User: The target is the Cu-Zn superoxide dismutase of Paramecium bursaria Chlorella virus 1. Where does this 79-residue minibinder sit on it?

Target: MTKNTSSLNVTKPVSAIAVLEGPVKGTVRFVEESSKVKISVDISGLKPNRKHGFHVHEAGDLTDGCTSACAHFNPFGTAHGGPDSKIRHVGDLGNILADKNGKAKYSFYDSMIKLRGKCNIIGRAIVVHADTDDLGLGGNAESLKTGNAGKRIGCAVIGYAKENFC

Starting binder: SPAENLEKEQKFKNFVKTINLFPPEEAKDFVKAFIREMLPDFSPERKKKVREVFKKAHGTKDPKEIERLRLEFKRLIQQ

Modelled complex:
Amino acid sequence: MTKNTSSLNVTKPVSAIAVLEGPVKGTVRFVEESSKVKISVDISGLKPNRKHGFHVHEAGDLTDGCTSACAHFNPFGTAHGGPDSKIRHVGDLGNILADKNGKAKYSFYDSMIKLRGKCNIIGRAIVVHADTDDLGLGGNAESLKTGNAGKRIGCAVIGYAKENFC
Amino acid sequence: SPAENLEKEQKFKNFVKTINLFPPEEAKDFVKAFIREMLPDFSPERKKKVREVFKKAHGTKDPKEIERLRLEFKRLIQQ
């Protein structure tokens, strides 16, 4: 039907993709699965054997590198936490773990991010941090804002994946 | 490990300051997250005792009572 030529099929799972380009590079794929979103990371250039903060930031605006992505996506105005915490930002996806070669290649799930509706992350940015996210448990003010995750070492706009269309 | 236990002790006072920014139900959620992330290997009985320490610490401003609770926490993590 012509009125649906550029539209998502709302009954099929939505897929999203972010492509990191630079020293920290690779892909982050998001796929709707029932009540959760499956997140698949395939990223290289990370500090080996370390956890790296991993968050959706509210703006898909990379005009000033990762800084213009602004703060964590937080539509409910809560404090920062881990993905399994009741108190968390919607964008609080915790940490990704780099292997001995500085690579993270695996999948996990999140129940708060969505690919449609109020908690939709499409059009926003995924950001990888230099340091470990303390999940809101660090005991200082910064812990409740960013998890003390440090510098933004990679970022990408989250867009609709081609599998939705072609 | 002794180093990991020292880190947990040193975080006690700062974590109490954090939970005291929140009303009881939200503070309870922070304590649940702390136990899950920092004390995963504790028995259910030890986890319950830690929850009780933080419940007593929530809303407490008396430095002597906070120090007493810190010492109680120290004994729990050194078991």

Expert: The site is mostly loops, within target stretches Ala79 to Ile87 and Asp134 to Gly139, plus Leu144 in a helix and Lys51 in a strand. The binder presents its first two helices and the loop between them. Every structure and outcome described here is computed rather than measured.

User: What does F15S do?

Expert: Binder Phe15, in helix 1, only grazes target Leu137 and Gly139. Serine is predicted to be strongly deleterious, leaving no reliable binding pose. Such light contacts do not explain the loss, though the ring may support the binder's own fold.

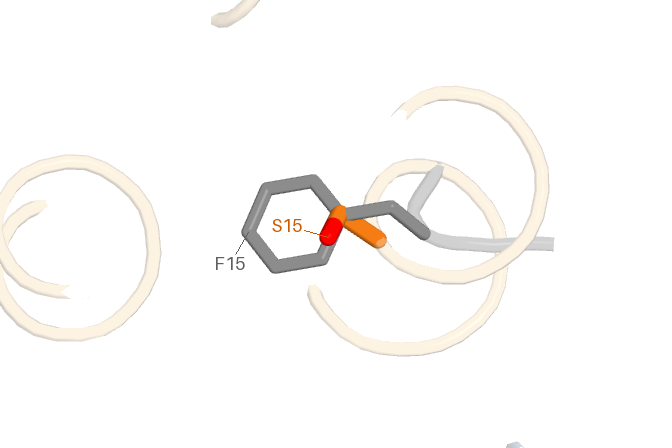
F15S, with the old binder overlaid on the new pose, shows the old side chain in gray and the new in orange, while target residues, blue in close-ups, are too distant to appear. Dashes in these pictures mark polar contacts in a single prediction; the text goes by what most predictions agree on, which may be fewer bonds.

User: And T18N?

Expert: Binder Thr18, also in helix 1, rests against target Leu144. Predicted binding is greatly reduced from the start, and the binder's placement becomes uncertain. Asparagine probably offers leucine a poorer surface than threonine's methyl group does.

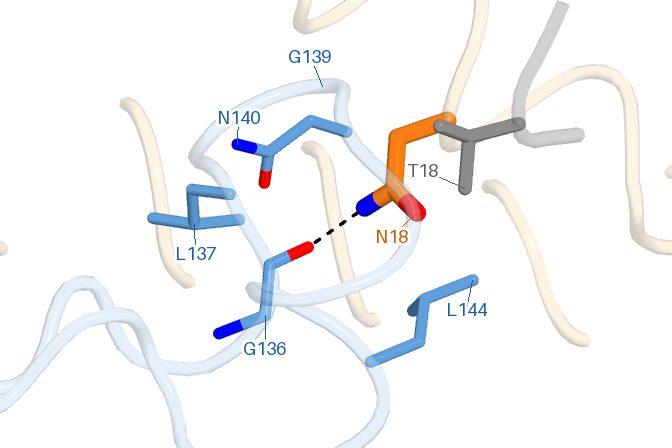
T18N is shown with target Gly136, Leu137, Gly139, Asn140 and Leu144.

User: What about F22M?

Expert: Phe22, in the binder's loop, also lies against target Leu144. Methionine is expected to reduce affinity sharply, and no dependable complex emerges. A flexible chain may be unable to replace the broad, rigid ring.

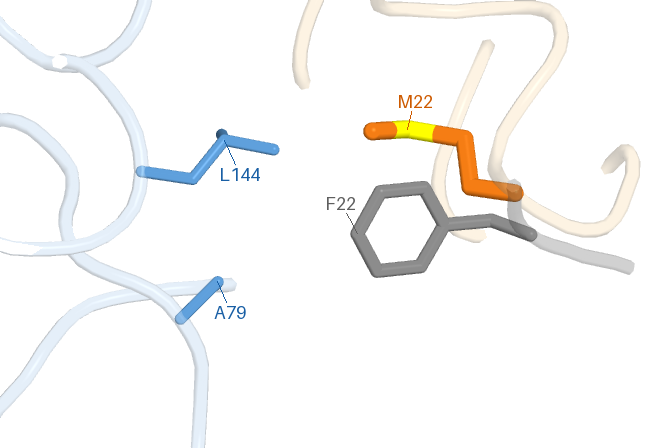
F22M appears beside target Ala79 and Leu144.

User: How does R36K fare?

Expert: Binder Arg36, in helix 2, touches target Asp84 and hydrogen-bonds to its backbone and to Ser85. The substitution is predicted to be deleterious, with the pose unresolved. Lysine keeps the charge but probably cannot reproduce arginine's spread of hydrogen bonds.

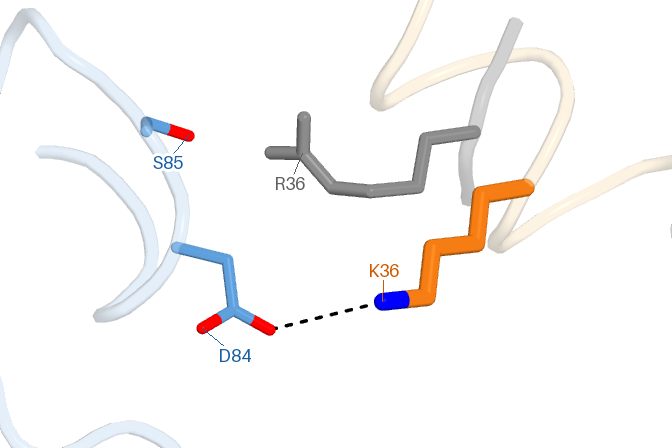
R36K is drawn with target Asp84 and Ser85.

User: What happens with N14Y?

Expert: Binder Asn14, in helix 1, sits against target Gly139. Predicted binding is reduced, and tyrosine's contacts cannot be assigned. Its ring may be too bulky so near the target backbone.

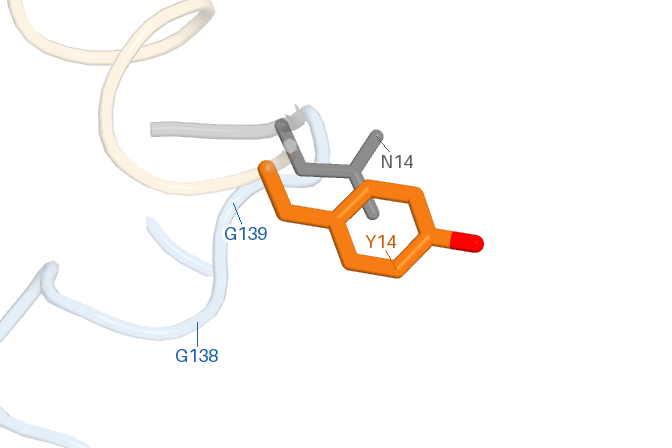
N14Y is shown near target Gly138 and Gly139.

User: And T18L?

Expert: This again replaces the binder threonine touching target Leu144. Leucine is expected to reduce affinity greatly and gives no trustworthy pose. Since both a polar and a hydrophobic replacement suffer, threonine's compact, beta-branched shape may matter more than polarity. The start remains the best design so far.

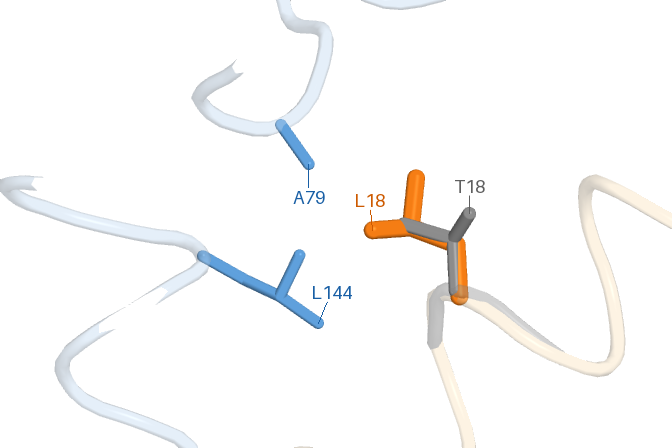
T18L appears with target Ala79 and Leu144, the old binder overlaid on the new pose.

User: What does F30R do?

Expert: Binder Phe30, in helix 2, contacts target Ile87 and Leu144. Arginine is predicted to be beneficial. It hydrogen-bonds to the backbone of target Gly136, while binder Asp29 gains hydrogen bonds to the backbone of target Lys86 and Ile87, and binder Thr18 meets target Gly139. Exposed loop carbonyls plausibly suit a long hydrogen-bond donor better than a ring. F30R is carried forward.

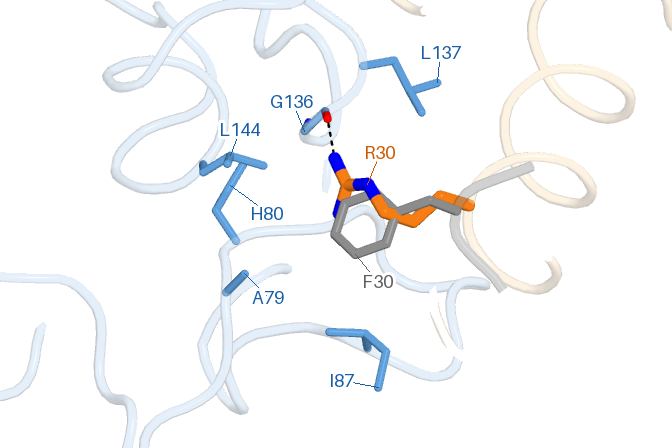
F30R is shown among target Ala79, His80, Ile87, Gly136, Leu137 and Leu144.

User: How about F15L on that background?

Expert: Binder Phe15 now leans on target Leu137. With leucine, predicted binding is greatly reduced relative to the F30R design, and no clear pose remains. Neither serine nor leucine stands in for the ring, suggesting that its size or flatness matters.

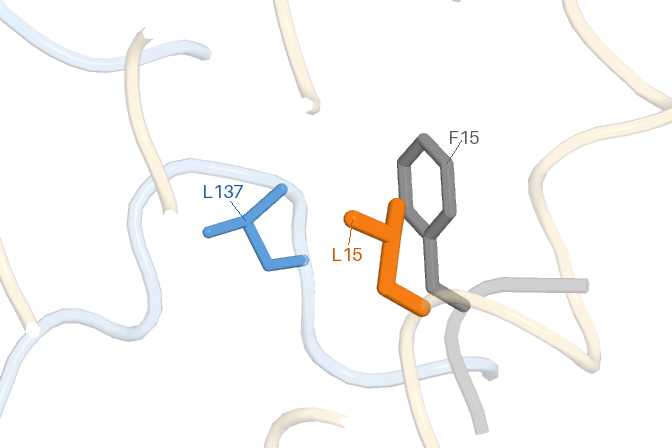
F15L is drawn beside target Leu137.

User: And R36K with F30R present?

Expert: Here binder Arg36 touches target Asp84 and hydrogen-bonds to its backbone. Lysine is predicted to be strongly deleterious, again without a settled pose. Both backgrounds point to a need for arginine's reach or guanidinium group, beyond positive charge.

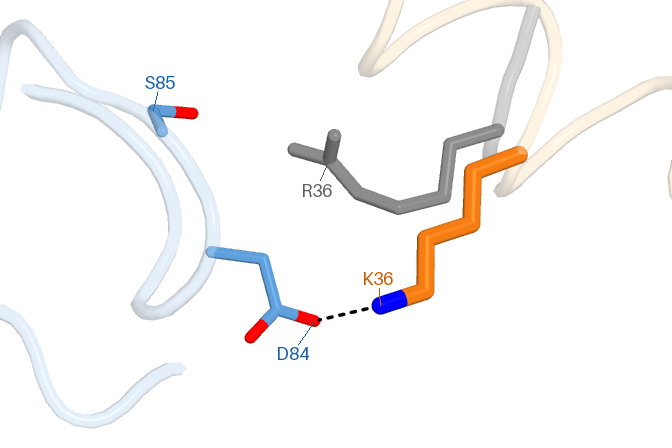
R36K appears with target Asp84 and Ser85.

User: What about D29I?

Expert: Binder Asp29, in helix 2, lies against target Lys86 and Ile87, hydrogen-bonding to their backbone. Isoleucine is expected to enhance affinity. It nestles against target Asp84 and Lys86, and removing a negative charge near that aspartate may outweigh the lost bonds. Binder Phe22 and Pro23 now reach target Ile87, and Asn14 replaces Thr18 against target Gly139. Binder Phe22 and Arg36 lose their packing with target Leu144 and Asp84, respectively. The best design so far becomes F30R+D29I.

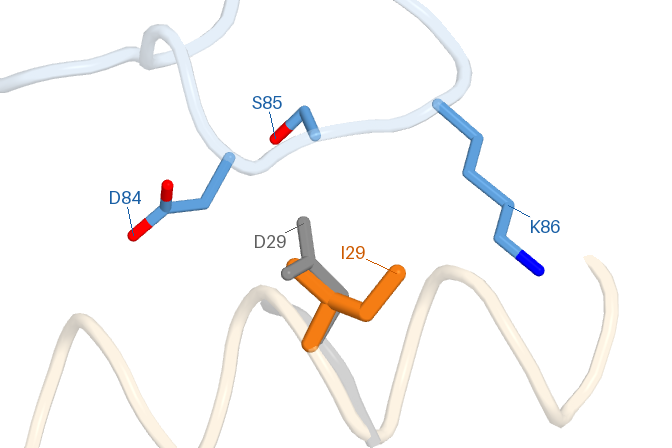
D29I is shown with target Asp84, Ser85 and Lys86, the old binder overlaid on the new pose.

User: How does E26I fare?

Expert: Binder Glu26, in helix 2, touches target Ser85 and Ile87, hydrogen-bonding to Ser85 and the backbone of Lys86 and Ile87. Predicted binding is severely reduced, with no credible placement. The likely cause is that isoleucine's side chain can make none of those bonds.

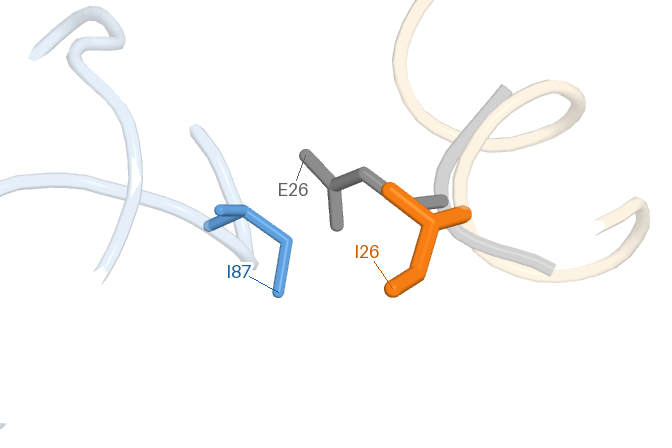
E26I appears beside target Ile87, the old binder overlaid on the new pose.

User: And I29E?

Expert: Binder Ile29 rests on target Asp84 and Lys86. Glutamate is expected to reduce affinity. The pose shifts, setting it against target Lys86 and Ile87. Binder Phe22 trades target Ala79 and Ile87 for Leu144, and binder Thr18 meets target Gly139 and Asn140 as Asn14 lets go. Both acidic residues trail isoleucine here, consistent with repulsion from target Asp84, so Ile29 stays.

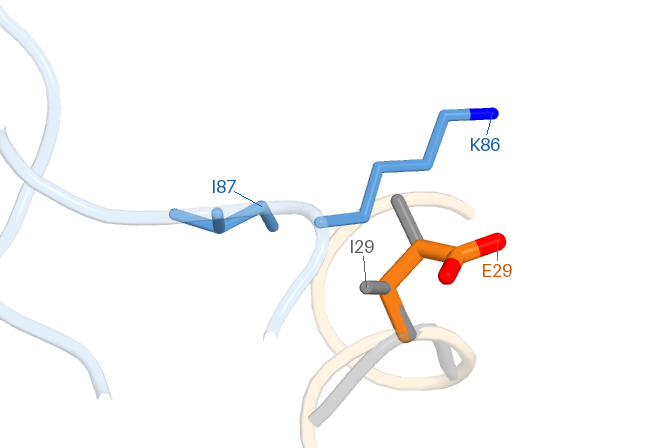
I29E is drawn with target Lys86 and Ile87, the old binder overlaid on the new pose.

User: What does M38Y do?

Expert: Binder Met38, in helix 2, has no consistent contact with the target. Predicted binding is greatly improved. Binder Tyr38 and Arg30 both now press against target Leu137, and Thr18 takes over from Asn14 at target Gly139. The ring probably helps bury the leucine. The best design so far is now F30R+D29I+M38Y.

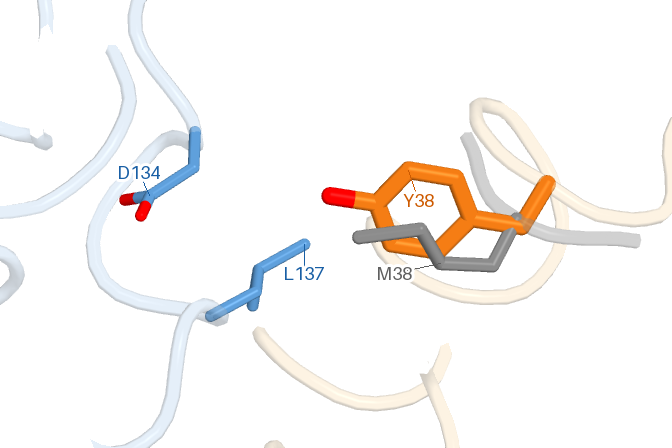
M38Y is shown with target Asp134 and Leu137.

User: What about A33I?

Expert: Binder Ala33, in helix 2, just brushes target Leu137. The substitution is predicted to be roughly neutral. Isoleucine reaches target Asp84, but binder Ile29 loses that contact and binder Glu26 releases target Ser85. The gain and losses may cancel, and alanine is kept.

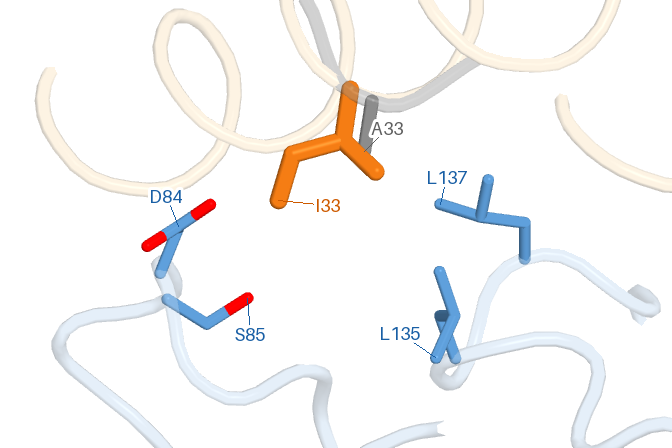
A33I appears among target Asp84, Ser85, Leu135 and Leu137.

User: Which design ranks highest overall?

Expert: It is F30R+D29I+M38Y, with a confidently modelled interface and predicted binding greatly improved over the start.

Final binder: SPAENLEKEQKFKNFVKTINLFPPEEAKIRVKAFIREYLPDFSPERKKKVREVFKKAHGTKDPKEIERLRLEFKRLIQQ

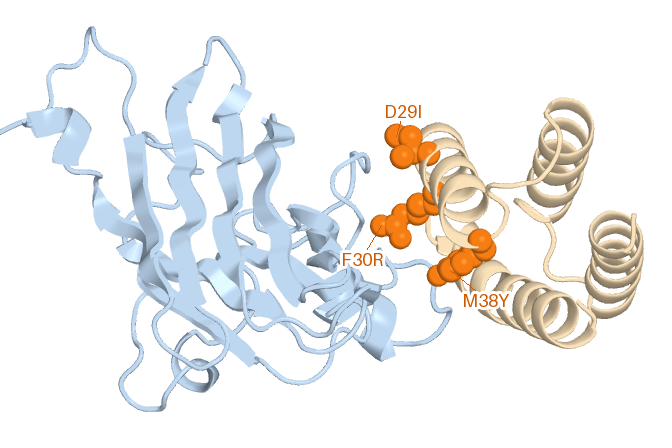
The whole complex shows the target in pale blue and the binder in pale orange, with the F30R+D29I+M38Y side chains as orange spheres.

User: What does this target want from a binder?

Expert: The predictions favor hydrogen bonds to its loop backbone. Binder Glu26 engages target Ser85 to Ile87, and binder Arg30 reaches the backbone of target His80, Ile87 and Gly136. In the final model, binder Arg36 forms a salt bridge with target Asp84, as does binder Glu37 with target Lys51, though no substitution tests the latter.

They also favor nonpolar cover: aromatic binder Phe15 and Tyr38 on target Leu137, binder Phe22 on target Ile87 and Leu144, and binder Ile29 against target Asp84 and Lys86. A compact threonine suits binder position 18, beside target Gly139.

On the binder, they disfavor an acid at 29, lysine at 36, isoleucine at 26, bulkier side chains at 14 or 18, and loss of the rings at 15 or 22.